A helical minibinder on a CBS domain

The surface our binder covers has a stretch of greasy helical side chains, a loop carrying aspartates and a histidine, and an arginine-rich patch beyond that. It belongs to a CBS domain-containing protein from a Saprospiraceae bacterium. The structures and binding effects I describe all come from a prediction model, and none from the laboratory.

Here is the target: MLSKTPISQIMTKDVVVLDINDNLTEAERVFGNRSLRHAPVLDNGQVVGMLSLVDLRRNLQVDDQPEAFMRASRVGDLMTPDPVSVQVNASVLEVASIFTGDDFHAIPVLEGDRIAGIVSTTDIIKFLIDSDREGD

And here is the starting binder, 88 residues long: NKKKKIKKIKEELEEVKEEFYELAEENPEILDDDDVNKLFRLFERFLEEYEESGGSDGSDALLEILEIMLGLMKKAVEELKEEAEVEQ

Structure prediction before any mutation:
């Protein structure tokens, strides 16, 4: 069941990404327009980091001049580098174990070297809830 | 030994359950009571299956699933609390 379900069945396939050289104003707009919580960060088409809305907003709350900070700072300065990733055929159970063992809430899903999706802790919870709805 | 693990799981589940209900009360648009009830009903079904197995060797996989689900629930609470904090 959980060990037999591939992560590709529950991942978000329409992945919105950021570039490592985007400034934080651009990142804020991307998050704000999409109800987005997490975005992979690319450098030359490869995933090099993850940025969360929480990380972005917390850094803005500390700065006295948030607009200047956002223009001066790059996604690469704030991102979590070298994120753990999985392949599209990883099981839901495998991904769940990764989340319980580490401090992150979302990871990129790859097909080979190419970004194929993103999955979060809440995506797995929603999958579990939906499985109970089918119940029998 | 396995009875000690189950007792700890039940205690942590009650703590996580209280946190989910507090989030639902303060943030009904993010999480409502019905979603919380469904989540914890599912967990309780797995727990019942484990206890009906008698806690035998054949239920080690089910115990592992229970521990992973509890960990996920804790992570989800942390994520939702952080999201609620920054949405102001």
């Amino acid at each position: 069941m959980l060990s037999k379900t591939p992560i590709s069945q529950i991942m978000t396939k329409d992945v919105v990404v950021l570039d490592i050289n985007d400034n934080l104003t651009e990142a804020e707009r991307v998050f704000g327009n999409r109800s987005l919580r997490h975005a992979p960060v690319l450098d030359n088409g490869q995933v090099v980091g993850m940025l969360s809305l929480v990380d972005l907003r917390r850094n803005l709350q500390v700065d006295d001049q948030p607009e200047a900070f956002m223009r001066a700072s790059r996604v690469g300065d704030l991102m979590t580098p070298d994120p753990v990733s999985v392949q599209v055929n990883a099981s839901v159970l495998e991904v769940a174990s990764i989340f319980t063992g580490d401090d992150f809430h979302a990871i990129p899903v790859l097909e080979g070297d190419r970004i194929a999706g993103i999955v979060s802790t809440t995506d797995i919870i929603k999958f579990l809830i939906d499985s109970d709805r089918e119940g029998d | 030994n396995k009875k000690k693990k189950i007792k700890k799981i039940k205690e942590e589940l009650e703590e996580v359950k209280e946190e989910f209900y507090e989030l639902a009360e303060e943030n009904p648009e993010i999480l409502d009571d019905d979603d919380v009830n469904k989540l914890f009903r599912l967990f309780e079904r797995f727990l019942e299956e484990y206890e009906e197995s008698g806690g035998s060797d054949g239920s080690d996989a089910l115990l592992e699933i229970l521990e992973i689900m509890l960990g996920l629930m804790k992570k989800a609470v942390e994520e939702l609390k952080e999201e609620a904090e920054v949405e102001q």

The binder's third helix lays K38, L39 and L42 against the target around I125, L128 and I129. Its fourth helix puts I68 and L72 on the hydrophobic stretch near target A96, passes the loop around target H105, and reaches target V54, R57 and R58. Each candidate makes one swap in the binder and is compared with the best design so far, the incumbent.

1. We evaluate V86A, which is predicted to hurt binding badly. The binder's valine, late in the fourth helix, rests on target V54 and R57. With alanine, the model cannot place the binder reliably. I infer that a lone methyl group is too small to hold this end of the helix down.

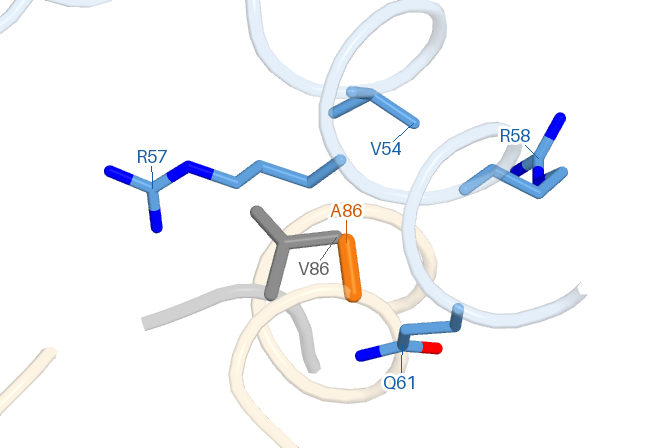
V86A beside target V54, R57, R58 and Q61, with the old side chain gray, the new one orange and target residues blue. Only one of the repeated predictions is pictured each time, with dashes for its possible hydrogen bonds; the text follows the consensus of the predictions, so the two can differ.

2. As far as predicted binding goes, E79F is detrimental. This fourth-helix glutamate hydrogen bonds to target H38 and leans on target H105. Phenylalanine touches both histidines but cannot keep the hydrogen bond, which suggests that contact alone is a poor substitute for a polar partner.

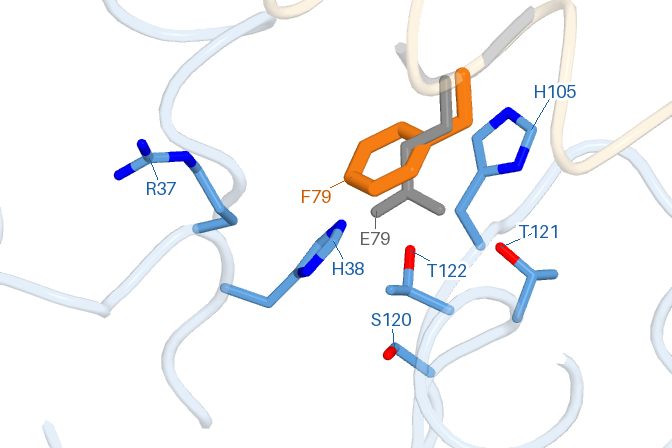
E79F with target R37, H38, H105 and T121.

3. For the modelled complex, E82I is an affinity-reducing change. One helical turn further along, the binder's glutamate lies against target V54 and R58. Isoleucine might seem a good neighbor for valine, yet the binder's placement becomes uncertain. Losing a negative charge beside the target's arginine is a plausible cost.

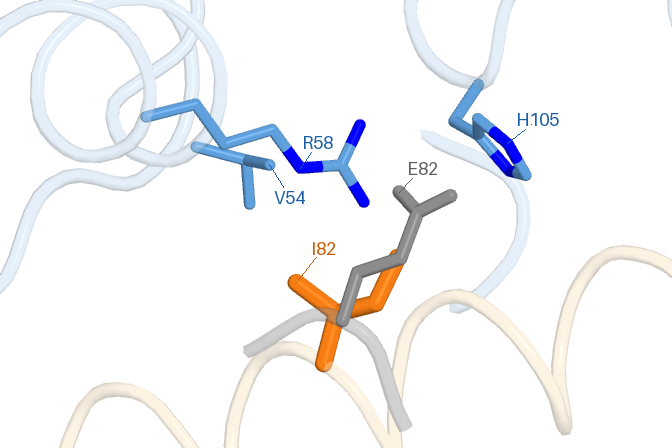
E82I with target V54, R58 and H105.

4. In terms of predicted binding, E83M is neither a gain nor a loss relative to the incumbent. The glutamate, also on the fourth helix, forms a salt bridge with target R37. Methionine gives up the bridge, stays against R37 and reaches target V54, so the added nonpolar contact may offset the lost charge pair. We keep the glutamate.

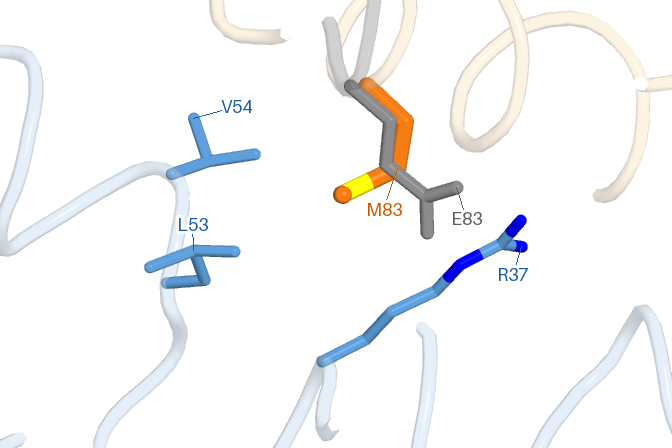
E83M with target R37, L53 and V54.

5. If we make E85K, binding is expected to be much poorer. Near the end of the fourth helix, E85 pairs with target R58. Lysine reverses the charge, and the model no longer settles on a bound arrangement. The likely reason is that attraction to the target's arginine patch has become repulsion.

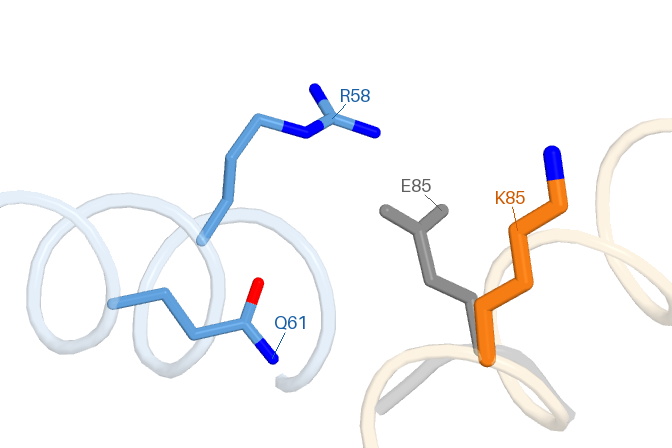
E85K with target R58 and Q61.

6. Next is E78K, and relative to the incumbent, predicted binding improves. This fourth-helix glutamate only grazes target H105, and the lysine has no persistent partner, so direct contacts do not explain the result. Perhaps a positive charge suits the nearby acidic loop, with target D102 and D103. Elsewhere, binder D35, K38 and L39 gain contacts with target I129, D132 and L128 respectively, while binder L42 leaves D132. We carry E78K forward.

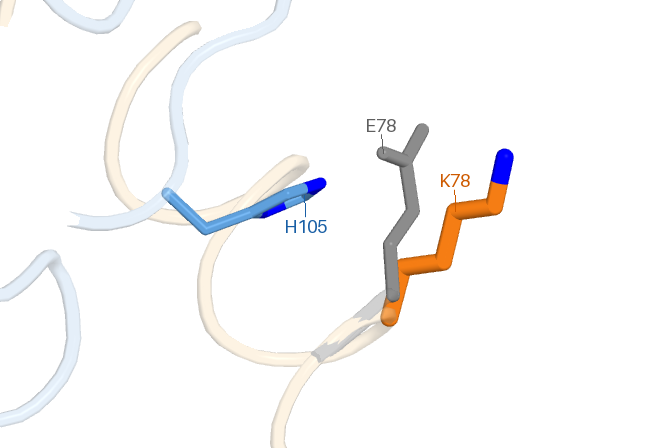
E78K with target H105.

7. We evaluate R45K, which hurts binding in the prediction. In the incumbent, this third-helix arginine just brushes target D136, and lysine just brushes target D132. The charge is unchanged, and such faint contacts leave the loss unexplained.

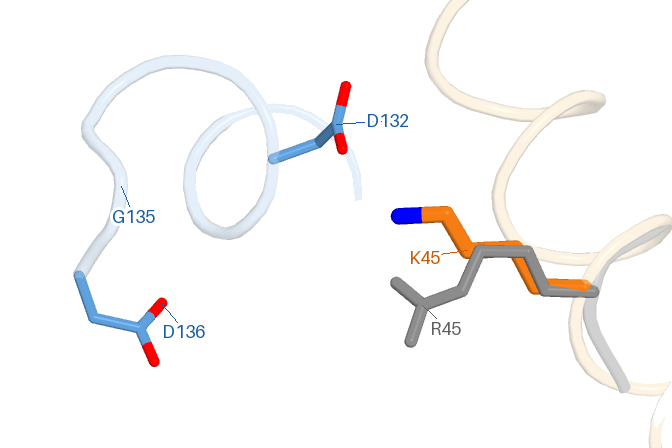
R45K with target D132, G135 and D136.

8. As far as computed binding goes, K75N is beneficial. The lysine, midway along the fourth helix, lies on target F99 and hydrogen bonds to the backbone of F99 and D102. Asparagine keeps those bonds and adds bonds to the backbone of target F104 and to target H105 and T121. Its short amide can both donate and accept hydrogen bonds, which seems to suit this loop. Binder I30 and L31 also meet target K126, and L31 meets T122, while the third-helix contacts gained with E78K drop away. The incumbent now carries E78K and K75N.

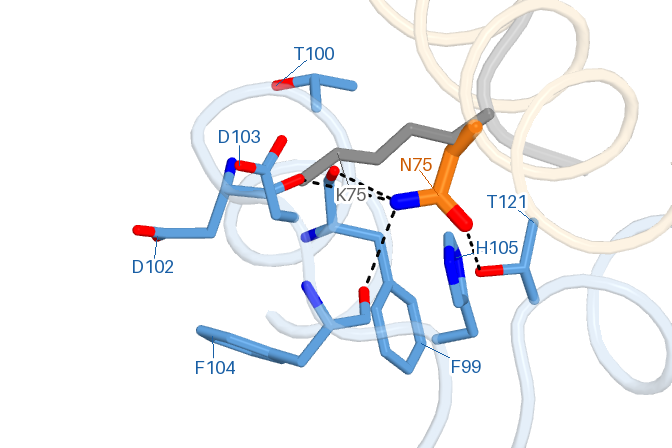
K75N with target F99, D102, F104, H105 and T121.

9. For the modelled complex, E29D is an affinity-neutral change. This glutamate on the binder's second helix hardly reaches target K126, and the shorter aspartate has no lasting contact. There is apparently little here to lose, and the incumbent stays.

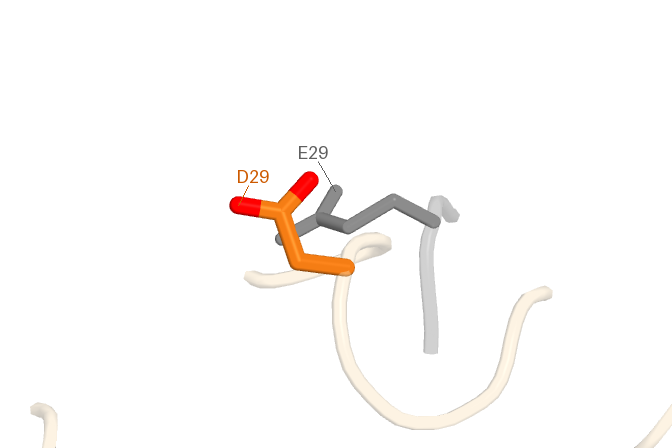
E29D, with no target residue close enough to be drawn.

10. In terms of predicted binding, N75S is a long step backward from the incumbent. The asparagine's hydrogen bonds give way to glancing contacts with target F99, F104, H105 and T121, and binder I30 and L31 lose their hold. Serine is polar too, but its hydroxyl probably lacks the reach and bonding capacity of the amide.

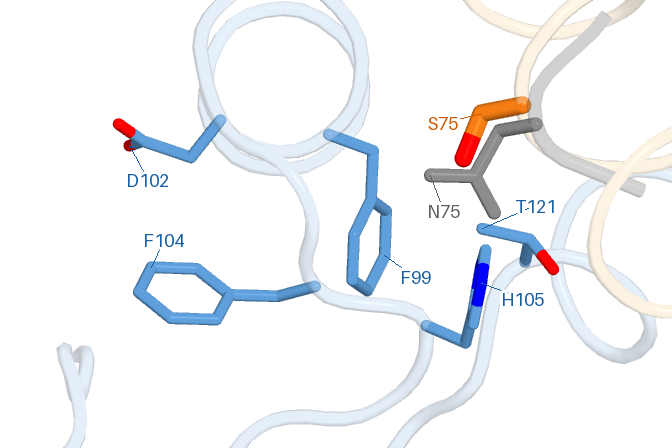
N75S with target F99, D102, F104, H105 and T121.

11. If we make K78P, the model expects far poorer binding. In the current incumbent, K78 forms a salt bridge with target D103 and rests on target H105. Proline loses the bridge and only skims the histidine. It also lacks the backbone NH that a helix needs, so it may distort the fourth helix. Binder L39 and I68 gain contacts, while I30 and L31 lose theirs.

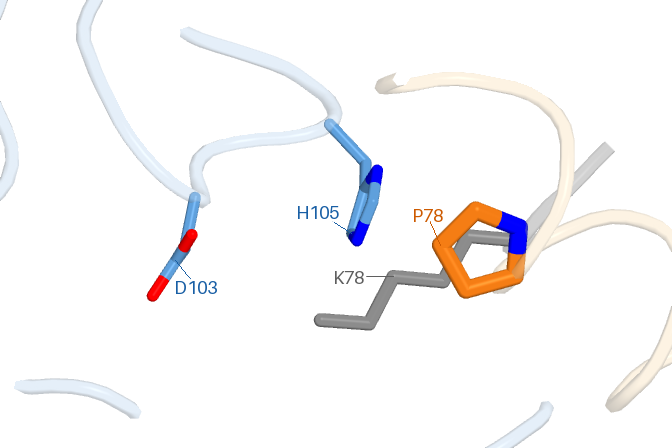
K78P with target D103 and H105.

12. Next is N75A, and relative to the incumbent, predicted binding deteriorates sharply. Alanine has no side-chain group for hydrogen bonding, and it makes only fleeting contact with target F99, H105 and T121. Binder I30 and L31 come away, and a new salt bridge from binder R41 to target D132 does not compensate. Alongside serine, this suggests that the asparagine's advantage lies in its amide, beyond simply being smaller than lysine.

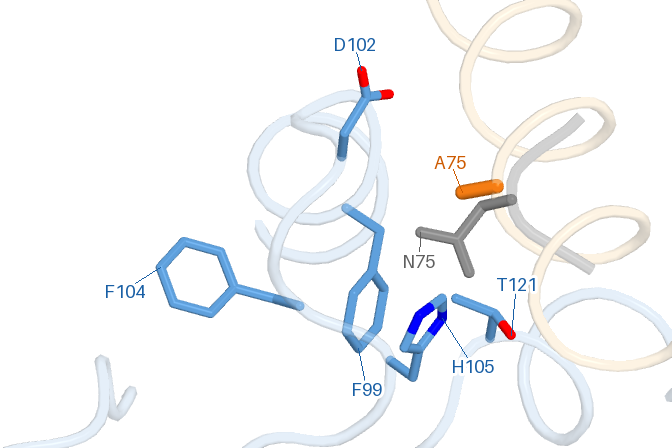
N75A with target F99, D102, F104, H105 and T121.

13. We evaluate V86W, which is predicted to hurt binding. The valine now sits against target V54, R57 and R58, and tryptophan touches the same residues. The differences lie elsewhere: binder L39, I68 and E79 gain contacts, while I30 and L31 lose theirs. The bulky ring may shift how the binder sits, though the local contacts do not establish that.

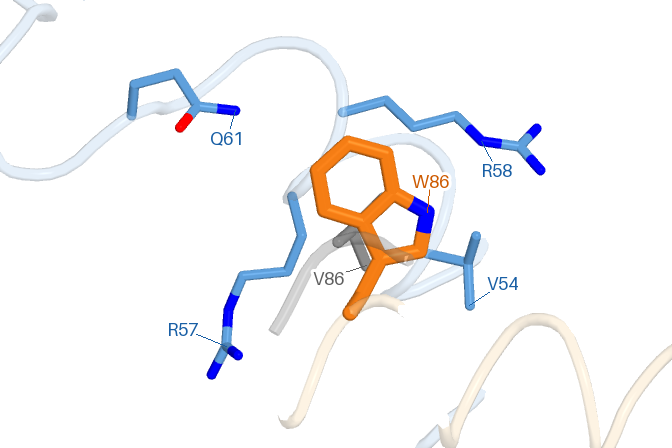
V86W with target V54, R57, R58 and Q61.

14. As far as predicted binding goes, V86Q is strongly detrimental. The new residue hydrogen bonds to the backbone of target R58 and to target Q61, but leaves target V54 and R57. New hydrogen bonds apparently cannot replace that nonpolar fit. With alanine and tryptophan also losing, the site seems to prefer a medium-sized hydrophobic side chain.

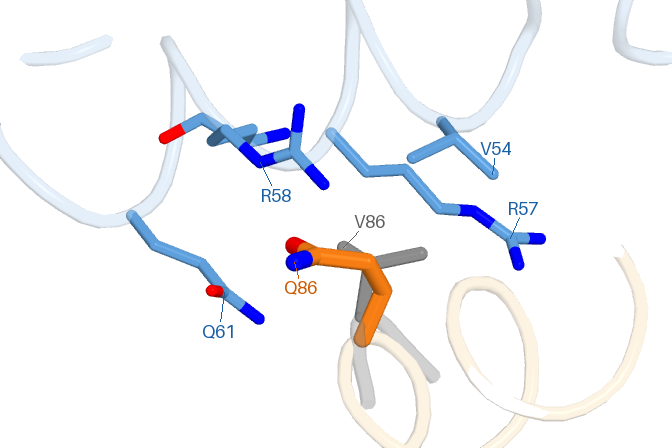
V86Q with target V54, R57, R58 and Q61.

15. For the modelled complex, E82F is a strongly affinity-reducing change. In the incumbent, binder E82 touches target V54 and hydrogen bonds to target H105. Phenylalanine lies on V54 and R58 without that bond, and binder I30 and L31 disengage. As with isoleucine, a nonpolar group seems unable to stand in for a carboxylate between a histidine and an arginine.

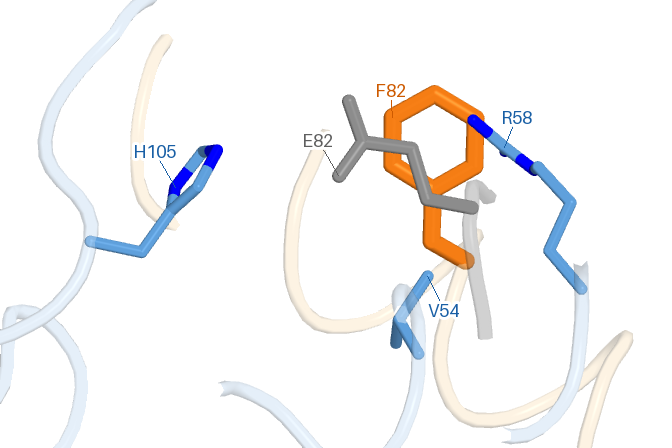
E82F with target V54, R58 and H105.

16. In terms of computed binding, R45V is a step backward from the incumbent. Here the binder's arginine forms a salt bridge with target D132, while valine keeps no regular contact. A new bridge from binder D35 to target K126 does not make up the difference. Since lysine also loses, arginine's reach and broad charged tip may matter as well as its charge.

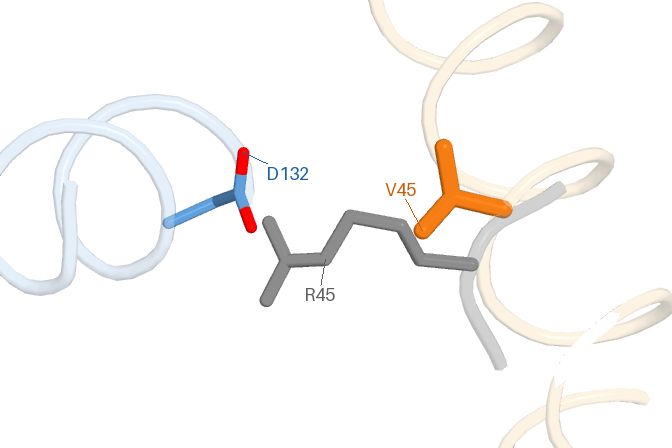
R45V with target D132.

17. If we make L72T, binding is expected to be much poorer. This fourth-helix leucine nestles among target A96, F99, T121, I124 and I125. With threonine, the model finds no dependable placement for the binder. A shorter, partly polar side chain presumably leaves this hydrophobic site underfilled.

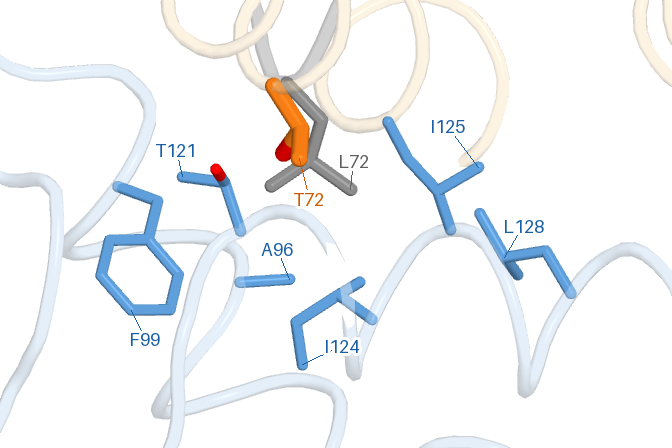
L72T with target A96, F99, T121, I124 and I125.

18. Next is G71W, and relative to the incumbent, predicted binding deteriorates. The glycine, just before binder L72, scarcely meets target T100, whereas tryptophan presses against it. Binder N75 gains contact with target H105, while binder I30 and L31 lose their contacts. The ring may crowd a place where the fourth helix needs to approach closely.

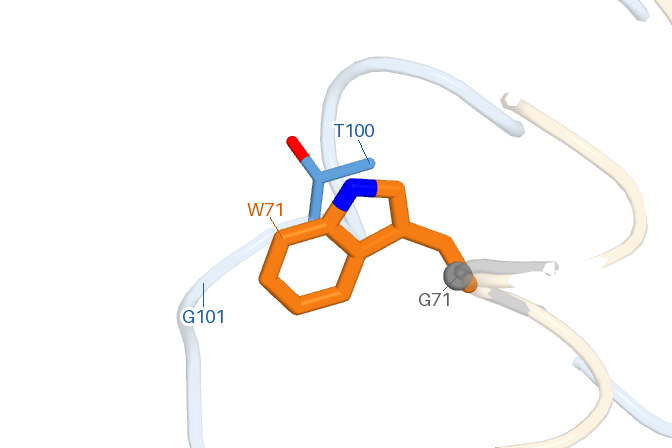
G71W with target T100 and G101.

19. We evaluate I65L, which is predicted to help binding. The isoleucine, early in the fourth helix, has no consistent target contact, and leucine only brushes target L2 and L128. Binder D35 gains contact with target I129 and binder I68 with target S97, while binder I30 and L31 let go, so their contacts are evidently dispensable. Leucine generally suits helices better and may settle the binder's own packing, but the contacts offer no clear explanation. We carry I65L forward.

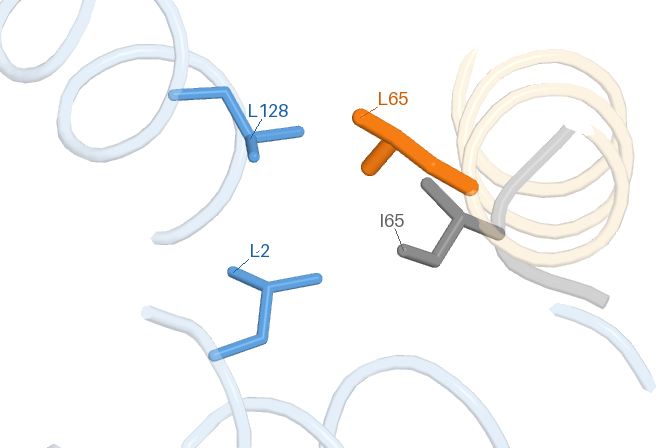
I65L with target L2 and L128.

That leaves our best design, which combines E78K, K75N and I65L. It is predicted to bind far better than the starting design, and the model is confident about its interface.

Here is its sequence: NKKKKIKKIKEELEEVKEEFYELAEENPEILDDDDVNKLFRLFERFLEEYEESGGSDGSDALLELLEIMLGLMKNAVKELKEEAEVEQ

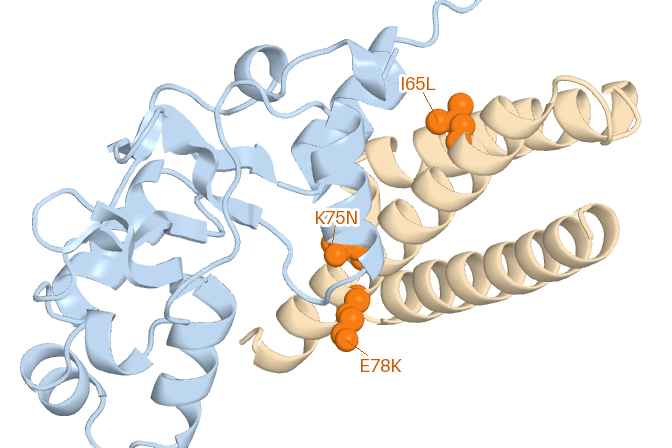
The whole final complex, with the target pale blue, the binder pale orange and the side chains that differ from the start as orange spheres.

So what does this target want from a binder? The predictions favor an interface carried mainly by the fourth helix, with nonpolar support at two separate places. Binder L72 fills the hydrophobic site around target A96 and I124, with binder I68 packed nearby and leucine preferred at position 65. Further along, binder V86 supplies a compact fit against target V54, R57 and R58.

Between them, the predictions favor precise polar chemistry. Position 75 wants asparagine, bonded to the target's loop backbone, H105 and T121. Position 78 does best with lysine, opposite target D103. Glutamates at binder positions 79, 82 and 85 suit the target's histidines and arginines, while position 83 tolerates methionine. On the third helix, arginine is preferred at position 45, beside target D132 and E134.

The same predictions argue against shrinking the side chains at binder positions 72, 75 and 86, putting glutamine at 86, or forcing tryptophan into 71 or 86. They also disfavor proline at 78, nonpolar replacements at 79 and 82, and a positive charge at 85 facing the target's arginines.